Interviewer: The target is the PCI domain of eukaryotic translation initiation factor 3 subunit M from Cryptococcus neoformans var. neoformans serotype D.

Target sequence: GLYQSTGNLAKALELLTLALKESVEPTVVERAVLLALAVPNKFELDDVLAVQGVKEQLGKVQGVVELFEGDEVEAIEKGKKWTAENVSLIEGAGIPGFTSETVLRKLRLIALVALCTKSETRQLEYAPIAKALAIEESEVETWVIDAVRSKLIVARISQPQSLIRIHSISS

Starting antibody Fv, numbered sequentially along each chain: VH: QVQLQQPGTDLVKPGASVKLSCKASGYTGKFMYMHWVKQRPGQGLEWIGNIIAGVDYRNQNEKFKNKATLTVDKSSSTAYMHLSSLTSEDSAVYYCAIRDRNGEYWGQGTTLTVSS VL: DIVMTQSQKFMSTSVGDRVSVTCKASQNVQKYVAWYQQKPGQSPKALIYSASNRYSGVPDRFTGSGSGTDFTLTISDVQSEDLTEYFCEQRYDPPYTFGGGTKLEIK

A model of the two together, with the target as the first chain:
């Protein structure tokens, strides 16, 4: 099955990516992209997209692929639009736990990493983070913890000062 | 080189079930993309669904959701389609087909007759 | 479901002619259209994928074109063995659907 744990989804993606090397069909490409979006700690689509013929057959997932490869400006708002327009594709994939929020989570974490990368002081206040992620300031700590647990950054939360201190950013 | 072997005919009674087979020979890939297609006289072609041997992937026409079940036995390179609750509407030729990067390989079809 | 319409069910032609079989999709299917030939009593034979790409072994006289909603299979220099039935199929959105077919007949 394609559900239960991160290992099960990642294995399914690995096998489907190998299958794409033997034959490329639009609906299989769509499934592989959606699986890649569903793997909790996978933030890049490069391995799927590098398979010969896949980029030419993205079909309905073209819009979301562009958000993960392109300019992160407005990526969260465009992601909200894309997921709202493609609810049937997301739900029809049959991937347990995979929802519009799964996609939006990754876009927000990518945005957080991008903001961390641009910080010259290695510090970020909560307010700029909340604005960049389109969330409330009360949610910032939860998102930073998710980024740390996802191994995207190493950072410490300074709650009295409403800021984070960035120690490293994963490449 | 790739050949798909299907039984030529099958005769079954209304209300019964049948399991149609499609055996691939000469196929050397690790992942076999198998499609099933129904053709009734004068009705053209209807896509039933596909299954990929070697991965957990199925995609199936909703029209056949409660009629057809697709399975594959990778060790024998044989795909199966189970049709249930048969009626005269199920009398047709059923094809299997493999699609790969440079070709499409079709079985000769099984003519299923549902008759009392 | 996406409906694929082949408006002409029968077309008369002669050996050596150029004939075009058309197929119209009920919505945009980009270039995800295939064309098939089927002779009586035989399984379909795939000719064209992705609107315009010939499968290996398909004669050069078969040419596919189109994108979006309007697709054409053109047969130049028609041969006697080409006087049979042709189907389009969209492969953009499941369920994949076929046109109703066009039979080429001798004039």
């Amino acid at each position: 099955g394609l559900y239960q744990s991160t290992g099960n989804l990642a294995k399914a993606l690995e096998l489907l990516t190998l299958a794409l090397k033997e034959s490329v069909e639009p609906t299989v490409v769509e499934r592989a992209v959606l699986l890649a979006l569903a793997v909790p700690n996978k933030f890049e689509l490069d391995d799927v997209l590098a398979v010969q013929g896949v980029k030419e057959q993205l079909g309905k997932v073209q819009g979301v692929v562009e958000l993960f490869e392109g300019d992160e400006v407005e990526a969260i708002e465009k992601g909200k639009k894309w997921t709202a327009e493609n609810v049937s594709l997301i739900e029809g994939a049959g991937i347990p736990g995979f929802t519009s929020e799964t996609v939006l989570r990754k876009l927000r974490l990518i945005a957080l990493v991008a903001l961390c990368t641009k910080s010259e002081t290695r510090q970020l206040e909560y307010a700029p983070i909340a604005k960049a992620l389109a969330i409330e300031e009360s949610e910032v700590e939860t998102w930073v913890i998710d980024a740390v647990r996802s191994k995207l950054i190493v950072a410490r939360i300074s709650q009295p000062q409403s800021l984070i201190r960035i120690h490293s950013i994963s490449s | 080189q790739v050949q798909l072997q299907q039984p030529g005919t099958d005769l079954v009674k209304p209300g019964a079930s049948v399991k149609l087979s499609c055996k691939a020979s000469g196929y050397t890939g690790k992942f076999m993309y198998m499609h099933w297609v129904k053709q009734r006289p004068g009705q053209g072609l209807e896509w039933i669904g596909n299954i990929i041997a070697g991965v957990d992937y199925r995609n199936q026409n909703e029209k056949f959701k409660n009629k057809a079940t697709l399975t594959v036995d990778k060790s024998s390179s044989t795909a199966y389609m189970h049709l249930s609750s048969l009626t005269s509407e199920d009398s047709a030729v059923y094809y299997c087909a493999i699609r790969d990067r440079n070709g499409e390989y079709w079985g000769q079809g099984t003519t299923l007759t549902v008759s009392s | 479901d996406i409906v694929m319409t082949q408006s002409q069910k029968f077309m008369s032609t002669s050996v050596g002619d150029r004939v075009s079989v058309t197929c119209k999709a009920s919505q945009n299917v980009q270039k995800y259209v295939a064309w098939y030939q089927q002779k009586p009593g035989q399984s379909p034979k795939a000719l064209i994928y992705s609107a315009s790409n010939r499968y290996s072994g398909v004669p050069d006289r078969f040419t596919g074109s189109g994108s979006g909603t309007d697709f054409t299979l053109t047969i130049s220099d028609v041969q006697s063995e080409d006087l049979t039935e042709y189907f389009c199929e969209q492969r953009y959105d499941p369920p994949y659907t076929f046109g109703g077919g066009t039979k080429l007949e001798i004039k």

Designer: All structures and binding effects here are model predictions, not experimental findings.

Interviewer: We begin with heavy-chain Asp100 to Ala. The aspartate only grazes target Glu22 and Ser23. Is the prediction a gain, a loss or a wash?

Designer: A gain, so Ala100 enters the parent sequence. It grazes the same residues, while light-chain Tyr32 gains a hydrogen bond to the target's Leu58 backbone. Removing a negative charge near Glu22 probably eases repulsion.

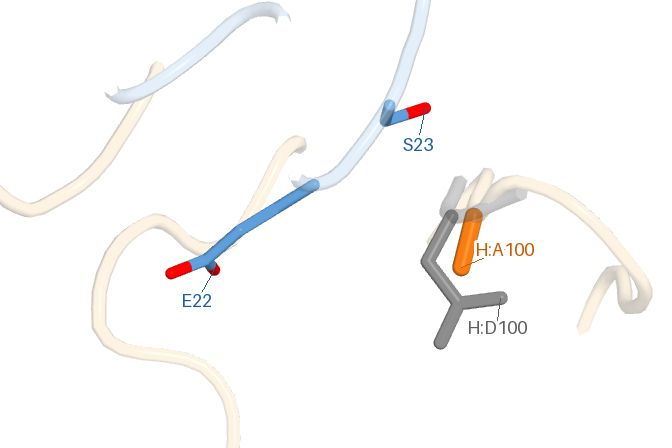
Heavy-chain Asp100 to Ala beside target Glu22 and Ser23, with the old side chain gray, the new one orange and target residues blue. Throughout, dashed lines are the polar contacts of just the one model drawn; the text goes by what most predictions agree on, which may be fewer bonds.

Interviewer: Next come heavy-chain Asp56 to Gly and Arg58 to Ile. Neither original residue keeps steady contact with the target. Your verdict: help, hindrance or neither?

Designer: A large predicted hindrance, so both are dropped. Neither new residue makes steady contact, but other contacts shift. Heavy-chain Tyr57 loses its hydrogen bond to target Thr27, and heavy-chain Asn59 gains one. Light-chain Tyr32 lets go of target Pro26 and Leu58. The pair may disturb the shape of CDR-H2.

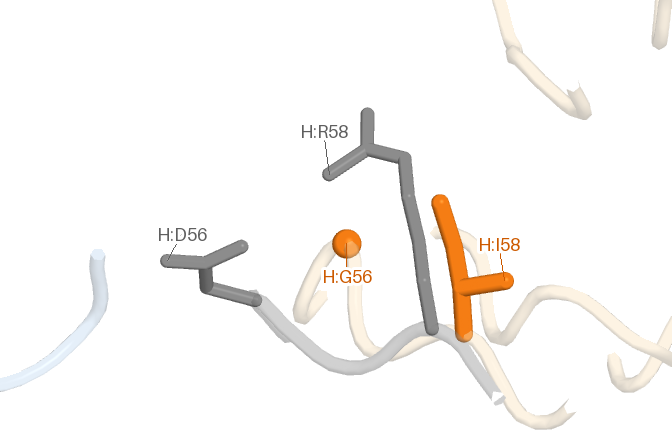
Heavy-chain Asp56 to Gly and Arg58 to Ile, with no target residue close enough to draw.

Interviewer: Heavy-chain Tyr33 hydrogen-bonds to the backbone of target Ala19 and Ser23, and lies against both, plus Glu25 and Val28. Say what Tyr33 to Pro does to the interaction.

Designer: It tightens the modelled interaction and joins the parent sequence. Proline keeps only the Ser23 contact. However, heavy-chain Tyr27 now hydrogen-bonds to target Glu22, heavy-chain Arg99 rests against target Glu25, and light-chain Ser50 hydrogen-bonds to target Gln57, though a couple of light-chain contacts go. The smaller, rigid residue may let the loops settle differently.

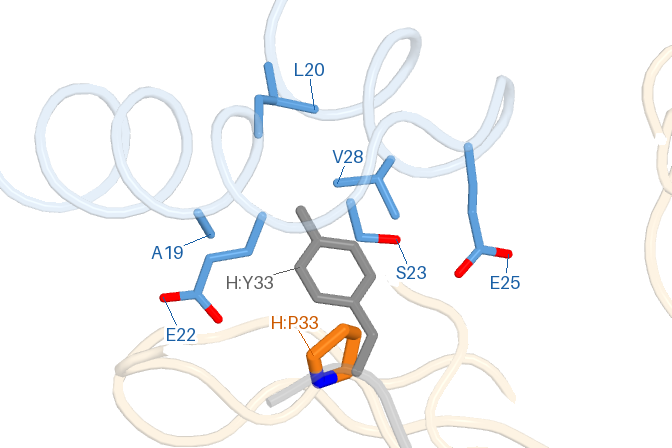
Heavy-chain Tyr33 to Pro among target Ala19, Ser23, Glu25 and Val28.

Interviewer: Heavy-chain Phe31 covers target Leu18, Ala19 and Glu22, with a backbone hydrogen bond to Glu22. Does Phe31 to Tyr reduce predicted affinity?

Designer: No, it leaves it about as is, and Phe31 stays. Tyrosine makes the same contacts, so the ring presumably does the work and the hydroxyl adds little.

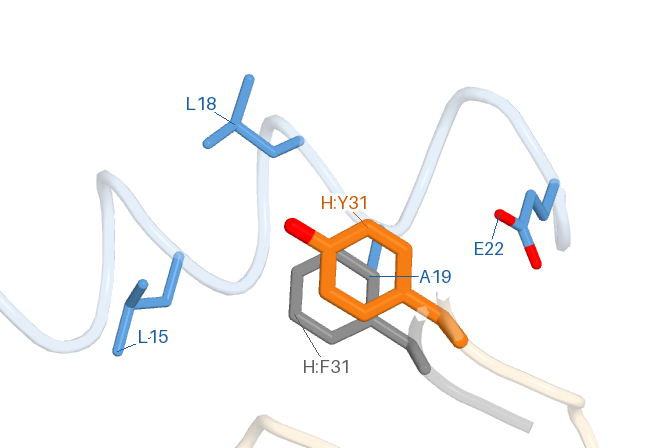
Heavy-chain Phe31 to Tyr against target Leu18, Ala19 and Glu22.

Interviewer: Now heavy-chain Arg58 to Ile alone. In this parent sequence, the arginine just brushes target Arg31. Tell me if that compromises binding.

Designer: No, predicted binding is intact, though no better, so Arg58 remains. Isoleucine has no lasting contact. This points to Gly56, or the combination, as the cause of the earlier loss, although the parent sequence has since changed.

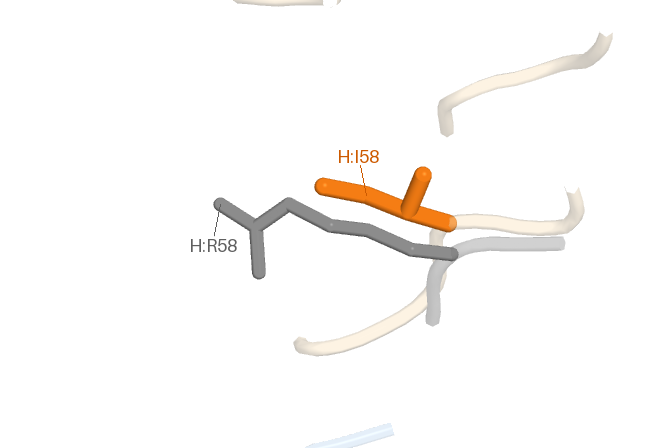
Heavy-chain Arg58 to Ile, with no target residue within drawing range.

Interviewer: Heavy-chain Ile52 sits against target Val28. Quick check on Ile52 to Tyr: gain, loss or wash?

Designer: A computed wash, and Ile52 is kept. Tyrosine retains Val28, reaches target Ala19 and Ser23, and hydrogen-bonds to Ser23 and Glu25. Heavy-chain Tyr57 also gains bonds to the target backbone. The new bonds may merely repay the cost of displacing water from polar groups.

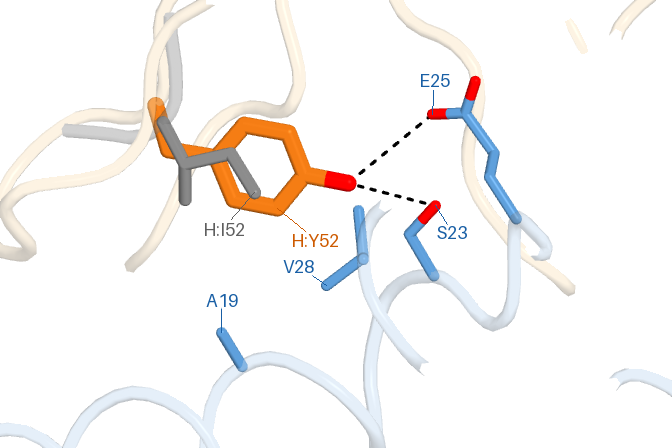
Heavy-chain Ile52 to Tyr near target Ala19, Ser23, Glu25 and Val28.

Interviewer: Heavy-chain Arg101 hydrogen-bonds to the backbone of target Leu20, Lys21 and Gln52, and its own backbone bonds to that of Glu22. Does Arg101 to Gln help, hinder or neither?

Designer: Neither, really, in the predictions, so arginine stays. Glutamine keeps the Glu22 and Gln52 bonds, loses the others and leans on target Val24. The positive charge seems dispensable.

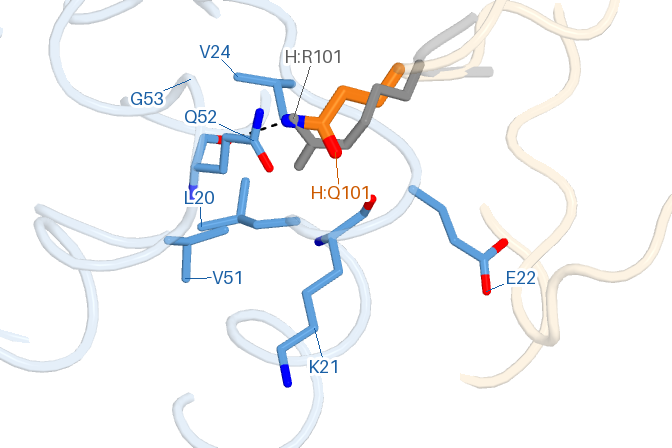
Heavy-chain Arg101 to Gln near target Leu20, Lys21, Glu22, Val24 and Gln52.

Interviewer: This step combines heavy-chain Val55 to Ala with light-chain Tyr96 to Glu. The valine touches target Leu15 and Leu16, and the tyrosine lies against target Thr27 and hydrogen-bonds to it. What happens to the interaction?

Designer: It is predicted to tighten, and both replacements carry forward. Ala55 still touches both leucines. Glu96 gives up Thr27 and sits near target Glu25, which would ordinarily mean repulsion. Light-chain Gln30 and Tyr92 pick up contact with target Gly59. The contacts don't readily explain the gain, and neither replacement can be credited alone.

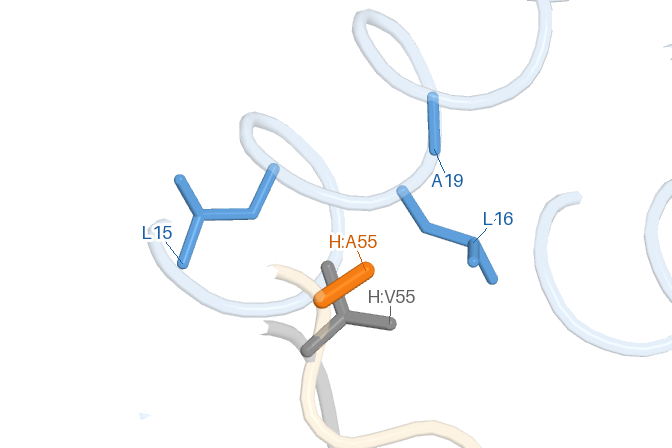
Heavy-chain Val55 to Ala beside target Leu15, Leu16 and Ala19.

Interviewer: Heavy-chain Arg101 still reaches the backbone of target Leu20, Lys21, Glu22 and Gln52. Does Arg101 to Lys reduce affinity?

Designer: No, expected affinity holds level, and the parent sequence is unchanged. Lysine keeps only the backbone-to-backbone bond with Glu22. All three residues tried here share that bond, suggesting the main chain matters more than the side chain.

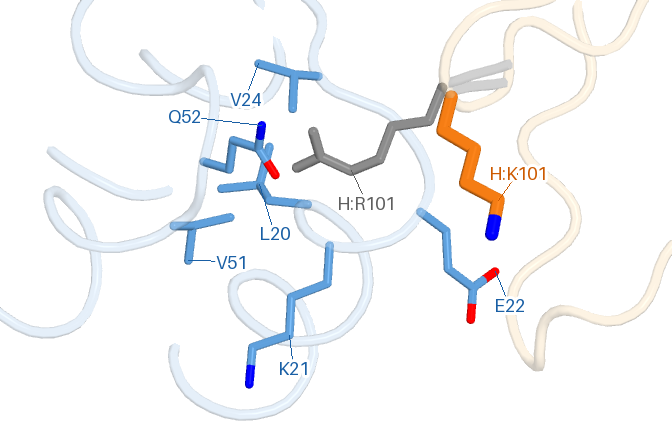
Heavy-chain Arg101 to Lys near target Leu20, Lys21, Glu22 and Gln52.

Interviewer: Take heavy-chain Tyr57 to Ile with light-chain Ser50 to Leu. The tyrosine spans target Leu16, Val28 and Arg31, and the serine hydrogen-bonds to target Gln57. Tell me if these compromise binding.

Designer: Yes, modelled binding is compromised, and both are discarded. Ile57 reaches only Leu16, and heavy-chain Ile52 also loses target Val28. Leu50 touches Gln57, but its side chain cannot hydrogen-bond. Either the lost packing or the lost bond could be responsible.

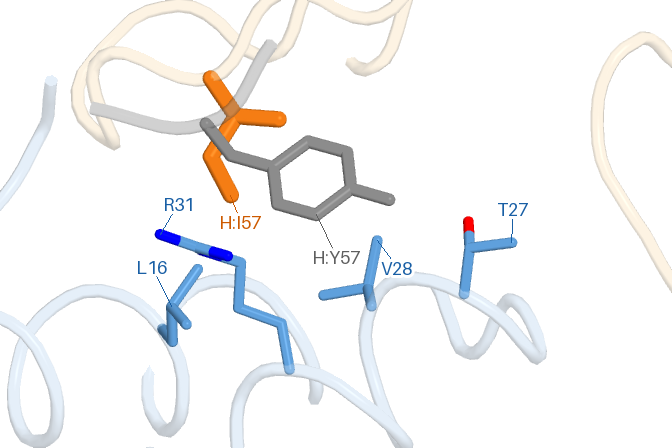
Heavy-chain Tyr57 to Ile near target Leu16, Thr27, Val28 and Arg31.

Interviewer: Heavy-chain Lys30 bonds to target Glu22 through its backbone. Is Lys30 to Ser a gain, a loss or a wash?

Designer: A predicted wash, so Lys30 stays. Serine makes the same hydrogen bond, which presumably needs no particular side chain.

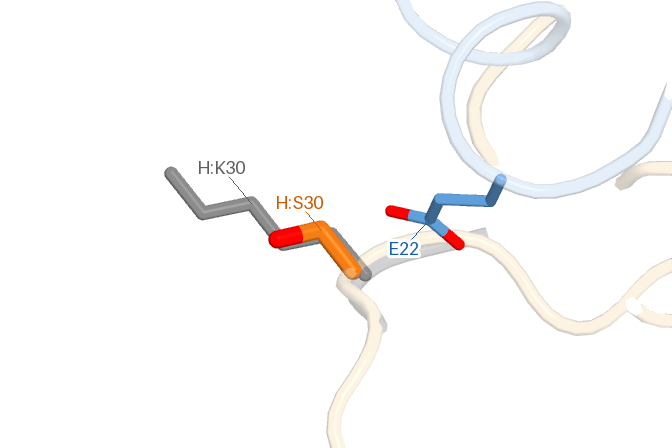
Heavy-chain Lys30 to Ser beside target Glu22.

Interviewer: Consider light-chain Tyr32 to Phe and Pro94 to Glu. The tyrosine lies along target Pro26, Gln57 and Gly59, hydrogen-bonding to the Gly59 backbone, and the proline meets target Thr27. Could you give me your verdict: help, hindrance or neither?

Designer: Neither, as computed, and the originals remain. Phe32 keeps the packing without the hydrogen bond, while Glu94 keeps Thr27 and adds a bond to it. Both effects could be small, or they could cancel.

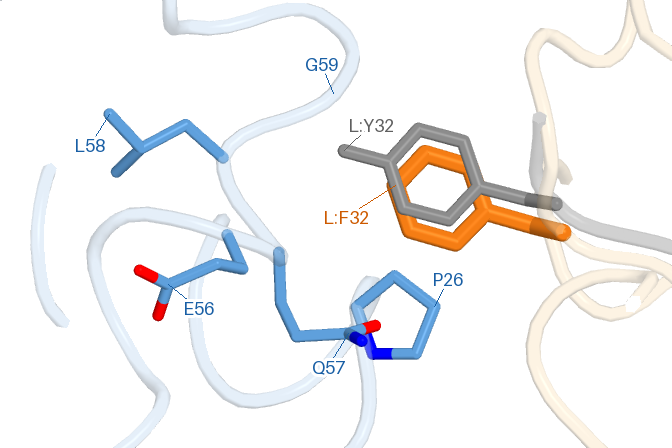
Light-chain Tyr32 to Phe against target Pro26, Gln57 and Gly59.

Interviewer: Now heavy-chain Met32 to Phe and Tyr57 to Phe. The methionine skims target Glu22, and the tyrosine covers target Leu16, Val28 and Arg31. Say what they do to the interaction.

Designer: Nothing notable; the predicted interaction holds, and neither is adopted. Phe32 remains marginal. Phe57 preserves the tyrosine's contacts and adds target Thr27. Compared with isoleucine, a broad ring seems to suit this patch, though both variants came paired with another replacement.

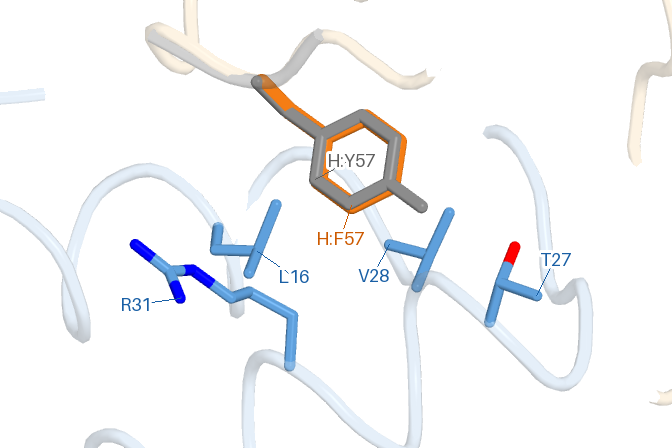
Heavy-chain Tyr57 to Phe over target Leu16, Thr27, Val28 and Arg31.

Interviewer: Heavy-chain Gly29 scarcely meets target Glu22. Does Gly29 to Glu reduce affinity?

Designer: No, predicted affinity is about the same, and glycine is retained. The glutamate presses against Glu22, bringing like charges together, and heavy-chain Tyr27 loses its hydrogen bond there. The added contact may offset those costs.

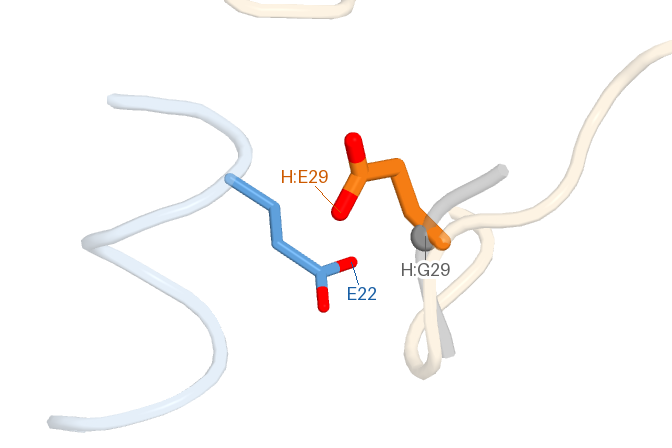
Heavy-chain Gly29 to Glu beside target Glu22.

Interviewer: Heavy-chain Asn50 is at the edge of contact with target Glu25, and heavy-chain Ala55 touches target Leu15 and Leu16. Tell me if Asn50 to His with Ala55 to Gly compromises binding.

Designer: No, modelled binding is intact but unimproved, so neither carries forward. His50 hydrogen-bonds to Glu25, while Gly55 loses both leucines. One change may balance the other.

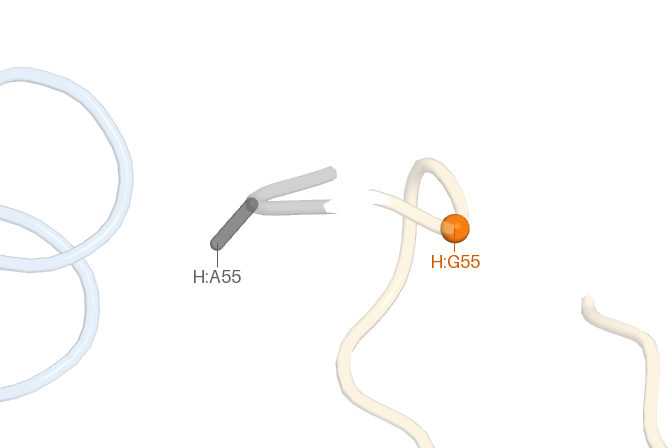
Heavy-chain Ala55 to Gly, with the old binder laid onto the new pose and no target residue close enough to draw.

Interviewer: Which design comes out best overall?

Designer: The one carrying heavy-chain Tyr33 to Pro, Val55 to Ala and Asp100 to Ala, plus light-chain Tyr96 to Glu. It is predicted to bind far better than the start, with a confidently modelled interface.

Its sequence is: VH: QVQLQQPGTDLVKPGASVKLSCKASGYTGKFMPMHWVKQRPGQGLEWIGNIIAGADYRNQNEKFKNKATLTVDKSSSTAYMHLSSLTSEDSAVYYCAIRARNGEYWGQGTTLTVSS VL: DIVMTQSQKFMSTSVGDRVSVTCKASQNVQKYVAWYQQKPGQSPKALIYSASNRYSGVPDRFTGSGSGTDFTLTISDVQSEDLTEYFCEQRYDPPETFGGGTKLEIK

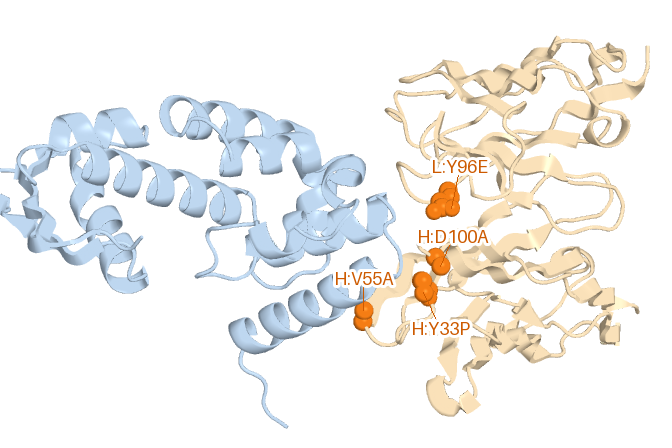
The whole final complex, with the target pale blue, the binder pale orange and side chains that differ from the start as orange spheres.

Interviewer: What does this target want from a binder?

Designer: The predictions favor hydrogen-bond partners around target Glu22, Ser23 and Glu25. Heavy-chain Tyr27, His35 and Arg99 supply side chains, with Arg99 forming a salt bridge to Glu25. Heavy-chain positions 30, 31 and 101 bond through their backbones, and 30 and 101 tolerate other polar residues. Nearby in the heavy chain, proline is favored over tyrosine at 33, and alanine over aspartate at 100.

The target's helical surface appears to suit aromatic rings at heavy-chain 31, over Leu18 and Ala19, and at heavy-chain 57, over Leu16, Val28 and Arg31. Alanine suffices at heavy-chain 55. In the light chain, the favored design sets rings at 32 and 92 against target Gln57, Gly59 and Lys60, with Ser50 bonding to Gln57 and Asp93 pairing with Lys60.

The predictions argue against heavy-chain Gly56 with Ile58, and against heavy-chain Ile57 with light-chain Leu50. They also caution against judging by contacts alone: extra hydrogen bonds need not improve predicted binding, and nearby like charges need not weaken it.